Engineer: The target is a response regulator transcription factor from an unclassified Streptomyces, possibly just one domain of it: MDLENGGSGQGGEQFVSMLTPRERQVLNGIKEGYSNRMVGRVLGISECTVKVHLHSIFIKLGATSRTEAVVAGIRSGCISLH

The starting binder is a nanobody, numbered sequentially along its chain: QVQLQESGGGLVQAGGSLRLSCKASGIIFSIYVMTWYRQAPGKERELVALINPGDLTYTVDSVKGRFTISRDNVQNTVYLEMNNLKPEDTAVYYCNAVDLSRSLKYWGQGTQVTVSS

Modelled complex:
Amino acid sequence: MDLENGGSGQGGEQFVSMLTPRERQVLNGIKEGYSNRMVGRVLGISECTVKVHLHSIFIKLGATSRTEAVVAGIRSGCISLH
Amino acid sequence: QVQLQESGGGLVQAGGSLRLSCKASGIIFSIYVMTWYRQAPGKERELVALINPGDLTYTVDSVKGRFTISRDNVQNTVYLEMNNLKPEDTAVYYCNAVDLSRSLKYWGQGTQVTVSS
């Protein structure tokens, strides 16, 4: 993944982010204990779309489970513990 | 500082109606997903209805057609219009505000709804 802060054309200093804004929202929902269906309801997208995002999150974080994805996301700074 | 205050609960006979309100302060109300949950004695808290910032709504099947959620971003208030109430609707109703972008979630203290047969 070649997404780095420092010198990007986005107009400022930012943490390197592996996740898109939508993927972060999905992962935060998983962290809160929401089912895929509930995440979809909260975000106004289908459960199938949530599953597509979750698959991408797993690949990006190297995770094989929902719990592992949440832990990896927190450790990398993609989402917060709270 | 953040406060969600429910009101409008009470005792009503079966077939009656109530309107619940939840007024929010200390948040940017318009960007939150607002949800009503309820909890009957001895039961887990369950989802009733939600409304997202784009006014898309969801209502659980057990109350669909009887309950309607709406929001007023000027008044920072979410409403639950409850019609044709049944004794099984008896519960404490809780207001919930969620922003998944920032992982923020807040709860109100609840308002009692009691439906007598």
């Amino acid at each position: 993944m070649d997404l780095e802060n420092g010198g990007s054309g986005q107009g400022g200093e930012q943490f390197v982010s592996m996740l898109t804004p939508r993927e972060r929202q999905v992962l935060n929902g998983i962290k809160e204990g929401y089912s895929n269906r509930m995440v979809g309801r909260v975000l106004g997208i289908s459960e199938c779309t949530v599953k597509v995002h979750l698959h991408s999150i797993f690949i990006k974080l190297g995770a094989t489970s929902r719990t592992e994805a949440v832990v990896a996301g927190i450790r990398s700074g993609c989402i917060s513990l709270h | 500082q953040v406060q969600l205050q429910e009101s409008g609960g009470g005792l009503v006979q079966a077939g009656g109606s109530l309107r619940l309100s939840c007024k929010a302060s200390g948040i940017i109300f318009s960007i939150y997903v607002m949800t009503w949950y309820r909890q009957a004695p001895g039961k887990e808290r369950e989802l009733v209805a939600l409304i997202n910032p784009g006014d898309l709504t969801y209502t659980v099947d057990s109350v669909k057609g009887r309950f309607t959620i709406s929001r007023d971003n000027v008044q920072n208030t979410v409403y639950l219009e409850m019609n044709n109430l049944k004794p099984e609707d008896t519960a404490v109703y809780y207001c919930n505000a969620v922003d998944l972008s920032r992982s923020l979630k807040y709860w109100g203290q609840g308002t009692q709804v009691t439906v007598s047969s």

How does it sit?

Analyst: Every structure and change in binding here is computed, not measured. The binder's CDR3 sets Leu100 among the target's Gln25, Asn28, Gly29, Val42 and Leu43, with polar contacts from Ser101, Ser103 and Lys105 alongside. Binder Val33, Leu47, Leu50, Leu56 and Tyr58 cover the mostly helical target stretch from Met38 to Gly44.

Engineer: Binder Ser103 rests on target Asn28 and hydrogen-bonds to Lys31 and Glu32. Would S103G hurt the predicted grip?

Analyst: No, it should improve it, and the swap is kept. Gly103 only grazes target Asn28, Lys31 and His82. Perhaps the loop settles more easily without a side chain here, outweighing the lost hydrogen bonds.

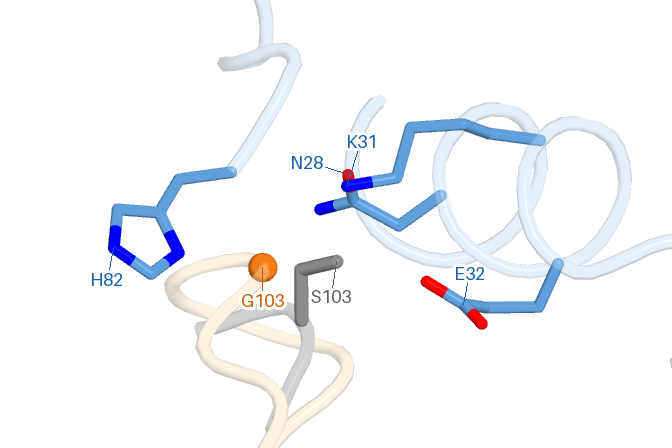
S103G near target Asn28, Lys31, Glu32 and His82, with the old side chain gray, the new residue orange and the target's residues blue. Dashes in these pictures mark polar contacts in a single prediction; the discussion ignores those that don't recur across predictions.

Engineer: Binder Tyr58 in CDR2 lies against target Arg41, and Lys105 forms a salt bridge with target Glu32. Is Y58F+K105S a predicted gain in affinity?

Analyst: Yes, computed affinity improves, and both swaps stay. Phe58 touches target Arg37, Met38 and Arg41, while Ser105 hydrogen-bonds to Glu32. A less polar ring may suit methionine and the arginines' hydrocarbon stems, but either swap could be responsible.

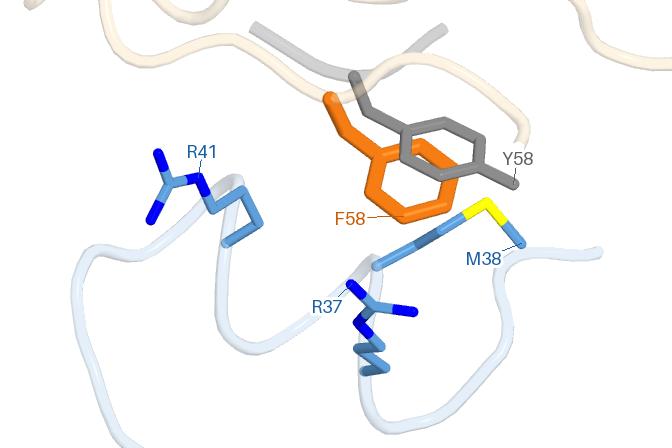
Y58F with target Arg37, Met38 and Arg41.

Engineer: Binder Ile31 in CDR1 has no lasting target contact. Does I31D compromise modelled recognition?

Analyst: No, recognition is predicted to improve, so Asp31 is carried forward. It makes no stable contact either. Elsewhere, binder Leu50 picks up target Arg41 and Leu100 picks up Gly29, while some contacts with target Tyr34 and Val42 disappear. These shifts don't clearly explain the gain.

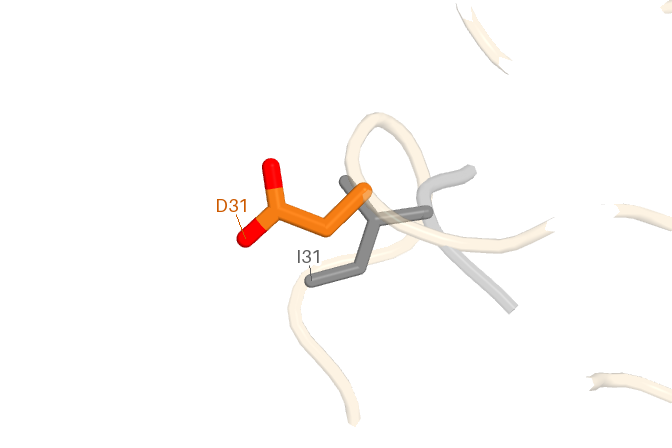
I31D, with no target residue close enough to draw.

Engineer: Binder Ile28, also in CDR1, likewise lacks a stable contact. Which should bind more tightly, the I28T mutant or the best design so far?

Analyst: The best design so far, by prediction, so Ile28 stays. Thr28 doesn't engage the target. Binder Asn52 gains contacts with target Val42, while Leu50 loses Arg41 and Leu100 loses Gly29. An indirect effect on loop shape is possible.

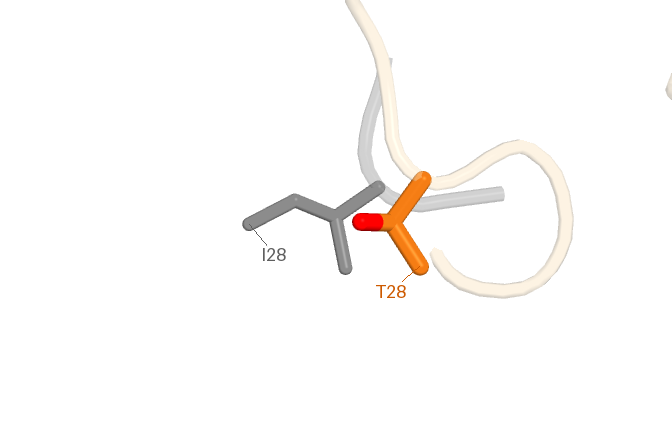
I28T, with no target residue near enough to show.

Engineer: Binder Phe58 leans on target Arg41, and Gly103 skims Asn28, Lys31 and His82. Which way does predicted affinity move with F58Q+G103K?

Analyst: Steeply downward, and the pair is dropped. The mutant has no reliable modelled placement, so its contacts are unknown. Losing the ring or crowding CDR3 could each be to blame.

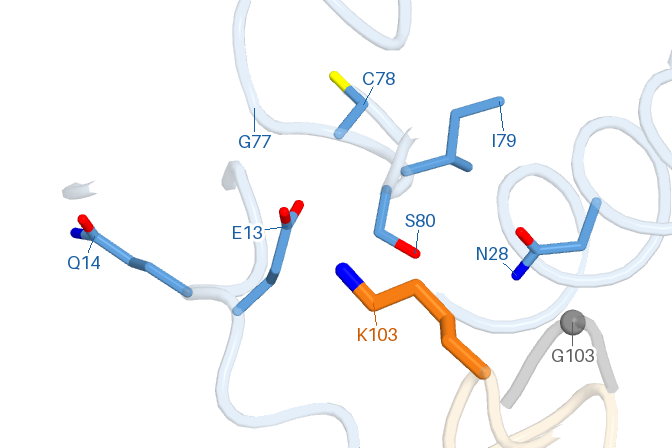
G103K with target Glu13, Gln14, Asn28, Gly77, Cys78, Ile79 and Ser80.

Engineer: Binder Ser101 hydrogen-bonds to target Gln25, and Phe58 still meets Arg41. Is F58L+S101N expected to bind more tightly than the best design so far?

Analyst: No, predicted binding is weaker, and neither swap stays. Leu58 touches target Met38 and Arg41, and Asn101 keeps the bond to Gln25. Retaining those partners seems insufficient. Side-chain shape may matter, though the two effects can't be separated.

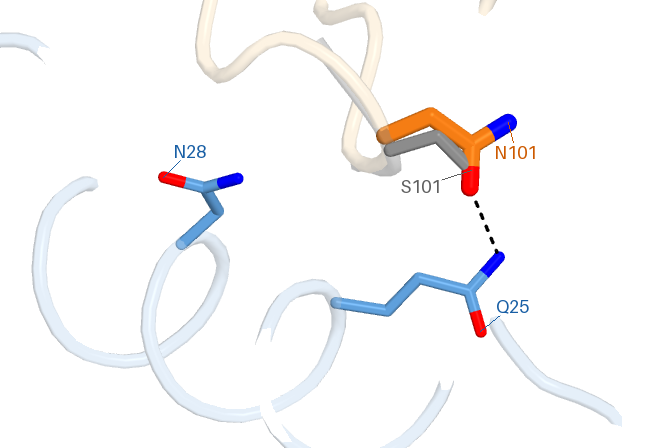
S101N with target Gln25 and Asn28.

Engineer: Binder Leu50 in CDR2 sits against target Met38 and Arg41, while Ser105 now only brushes Glu32. Would L50H+S105V hurt the modelled grip?

Analyst: Yes, it should weaken binding greatly, so it is set aside. His50 contacts target Met38, Arg41 and Val42, and Val105 rests on Glu32, but binder Leu100 loses Gly29 and Val42. A polar ring on a greasy patch and a greasy side chain beside a carboxylate are both plausible mismatches.

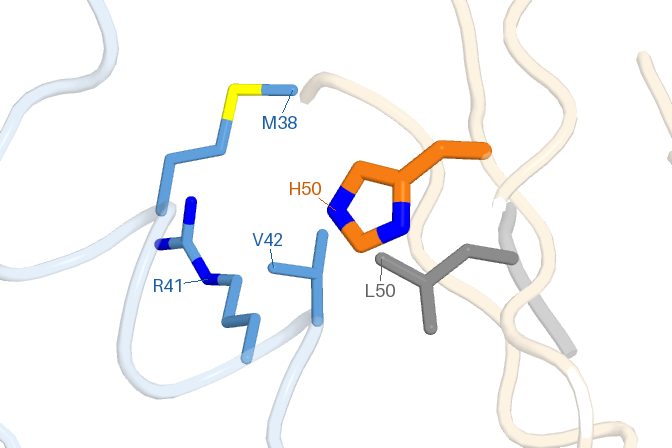
L50H with target Met38, Arg41 and Val42.

Engineer: Binder Val33 in CDR1 nestles against target Val42. Is V33M a gain-of-affinity swap in the predictions?

Analyst: No, it sharply reduces computed affinity, so it is dropped. Met33 still touches target Val42, but binder Leu50 loses Arg41, and Leu100 loses Gly29 and Tyr34. The longer side chain may prop the neighbouring surfaces apart.

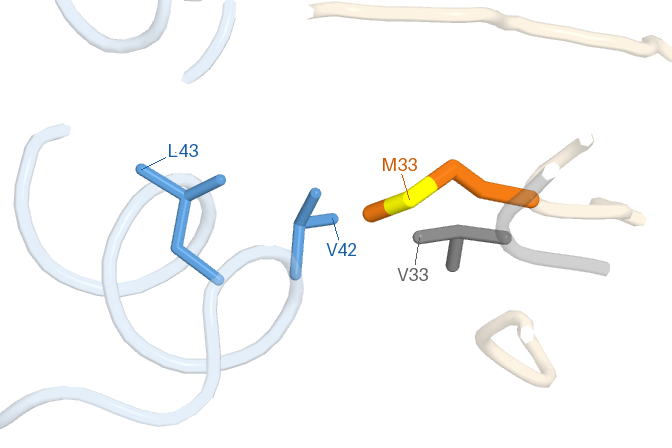
V33M with target Val42 and Leu43.

Engineer: Binder Ser101 bonds to target Gln25, and Gly103 lightly meets Asn28, Lys31 and His82. Does S101A+G103S compromise predicted recognition?

Analyst: Yes, severely, and neither swap is kept. Ala101 only grazes target Arg24 and Gln25, while Ser103 hydrogen-bonds to Asn28. Binder Leu104 also loses target His82. Removing the hydroxyl at 101 may be costly, but the pair also undoes the favorable glycine swap.

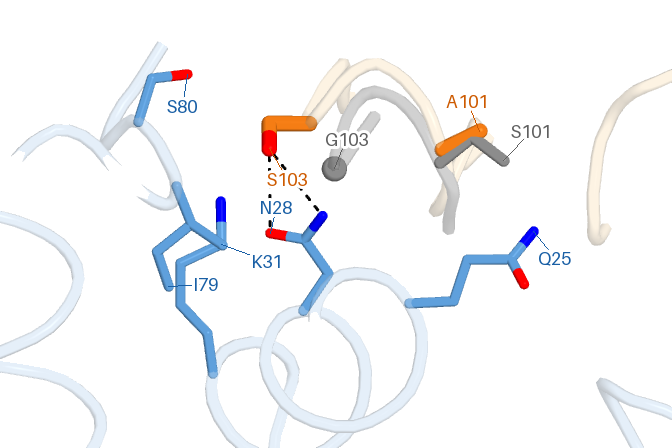
G103S and S101A with target Gln25, Asn28, Lys31, Ile79 and Ser80.

Engineer: Binder Asn52 in CDR2 just reaches target Val42. Which should bind more tightly, the N52Q mutant or the best design so far?

Analyst: Neither; the predictions look about equivalent, and Asn52 stays. Gln52 hydrogen-bonds to the backbone of target Arg41, and the binder's Gly103 backbone bonds to Lys31. Such bonds may merely replace ones made with water.

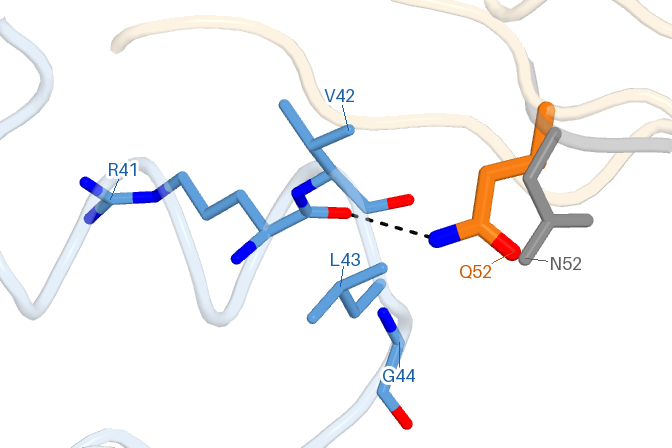
N52Q with target Arg41, Val42, Leu43 and Gly44.

Engineer: With binder Phe58 against target Arg41 and Ser101 bonded to Gln25, which way does computed affinity move with F58D+S101H?

Analyst: Far downward, so the pair is discarded. Asp58 forms a salt bridge with target Arg37 and touches Met38 and Arg41, and His101 bonds to Gln25. The binder's framework gains contacts with target Glu32 and Tyr34, but Leu100 loses Gln25 and Gly29. The new polar links may not repay the disturbed packing, whichever swap causes it.

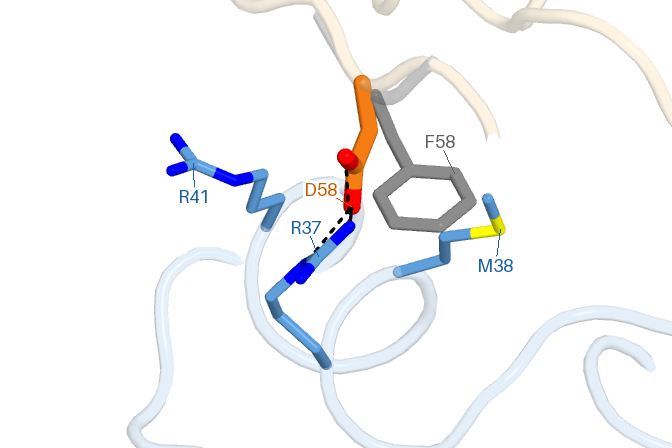
F58D with target Arg37, Met38 and Arg41, the old binder laid onto the new pose.

Engineer: Binder Gly103 makes only glancing contact with target Asn28, Lys31 and His82. Is the G103P mutant expected to bind more tightly than the best design so far?

Analyst: No, predicted binding is much weaker, and glycine stays. No trustworthy arrangement of the complex emerges. Proline restricts the backbone and removes its amide hydrogen, which may rule out a loop shape that glycine adopts easily.

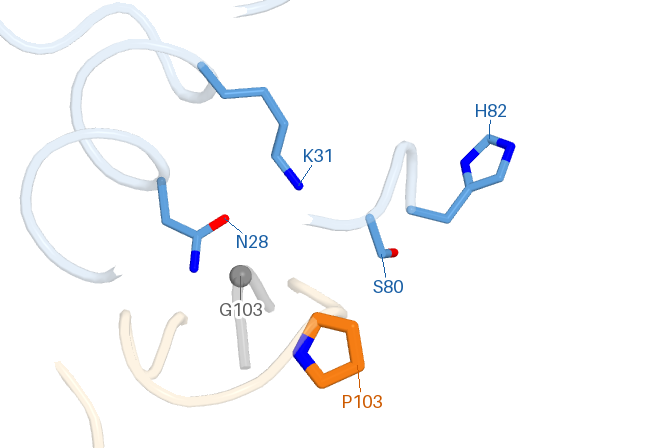
G103P with target Asn28, Lys31, Ser80 and His82.

Engineer: Binder Ser101 has its hydrogen bond to target Gln25. Would S101R alone hurt the predicted grip?

Analyst: Yes, it should weaken it greatly, so serine remains. Arg101 lies against target Gln25 without the hydrogen bond. A long, charged side chain probably fits poorly where a short hydroxyl already reaches its partner.

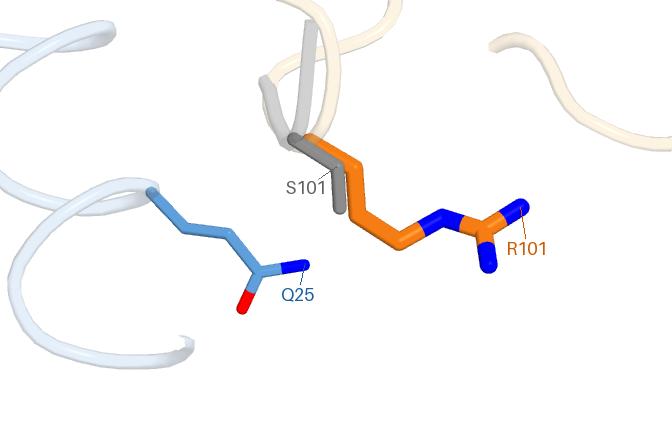
S101R with target Gln25.

Engineer: Binder Val33 touches target Val42, and Leu104 in CDR3 touches target His82. Is V33T+L104F a predicted gain in affinity?

Analyst: Yes, modelled affinity improves, and both swaps are carried forward. Thr33 and Phe104 keep the same partners, and the binder's Gly103 backbone gains a hydrogen bond to target Lys31. Threonine preserves valine's compact, branched shape, and an aromatic ring may pair well with histidine, but neither swap can take the credit alone.

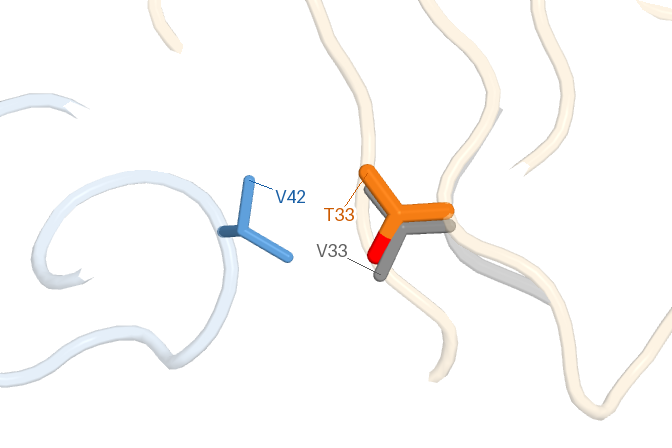
V33T with target Val42.

Engineer: In this new background, binder Ser101 still bonds to target Gln25. Does S101R compromise modelled recognition here?

Analyst: Yes, predicted recognition suffers badly, and Ser101 is retained. This time the mutant can't be placed with confidence. The repeated loss suggests that arginine's difficulty is local and isn't relieved by the swaps at 33 and 104.

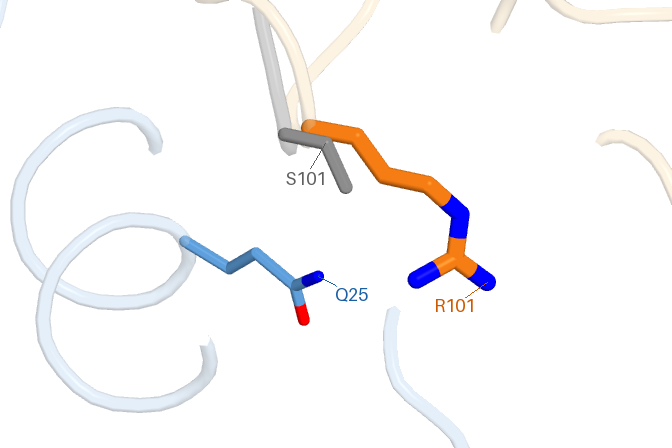
S101R beside target Gln25.

Engineer: Binder Phe58 rests on target Arg41. Which should bind more tightly, the F58W mutant or the best design so far?

Analyst: The best design so far, by a wide predicted margin, so Phe58 stays. Trp58 contacts target Met38 and Arg41, and binder Asn52 bonds to the Val42 backbone, but Leu50 loses Arg41. The larger ring may disturb the fit of CDR2.

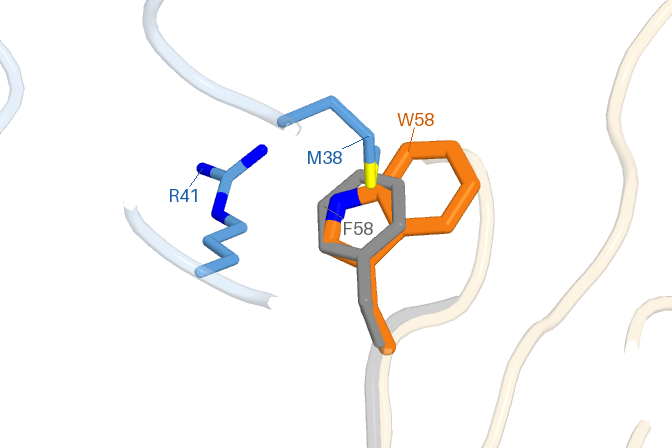
F58W with target Met38 and Arg41, the old binder laid onto the new pose.

Engineer: Which design is best overall?

Analyst: The one carrying I31D+V33T+Y58F+S103G+L104F+K105S. It is predicted to bind far better than the start, and its interface is confidently modelled. Its sequence is: QVQLQESGGGLVQAGGSLRLSCKASGIIFSDYTMTWYRQAPGKERELVALINPGDLTFTVDSVKGRFTISRDNVQNTVYLEMNNLKPEDTAVYYCNAVDLSRGFSYWGQGTQVTVSS

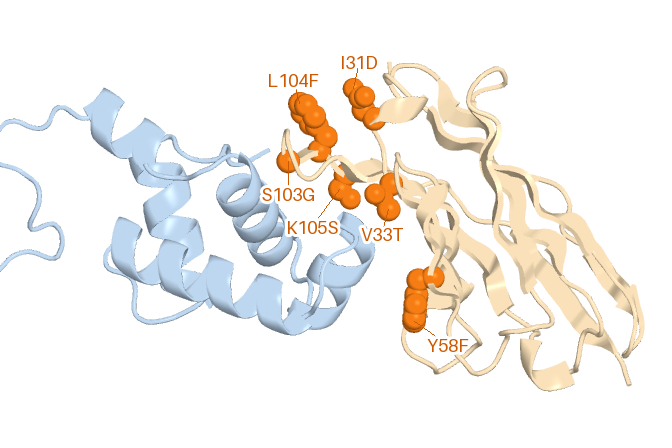
The whole final complex, with the target pale blue, the binder pale orange and the side chains that differ from the start as orange spheres.

Engineer: What does this target want from a binder?

Analyst: The predictions favor a closely fitted, largely nonpolar core. Binder Leu100, never itself swapped, spans target Gln25, Asn28, Gly29, Tyr34, Val42 and Leu43. Binder Leu47, Leu50 and Phe58 cover target Met38 and Arg41, and a compact, branched residue at 33 meets Val42.

Around that core, they favor a small serine at binder 101 for target Gln25, glycine at 103 with its backbone near Lys31, and aspartate over isoleucine at binder 31, for unclear reasons. Binder Phe104 against target His82 and Ser105 against Glu32 also fit, though like Thr33 and Phe58 they arrive in paired swaps.

The predictions argue against added bulk in the binder, such as methionine at 33, tryptophan at 58 or arginine at 101, and against proline at 103 or threonine at 28. They also disfavor gaining hydrogen bonds or salt bridges at the expense of the packing around Leu50 and Leu100.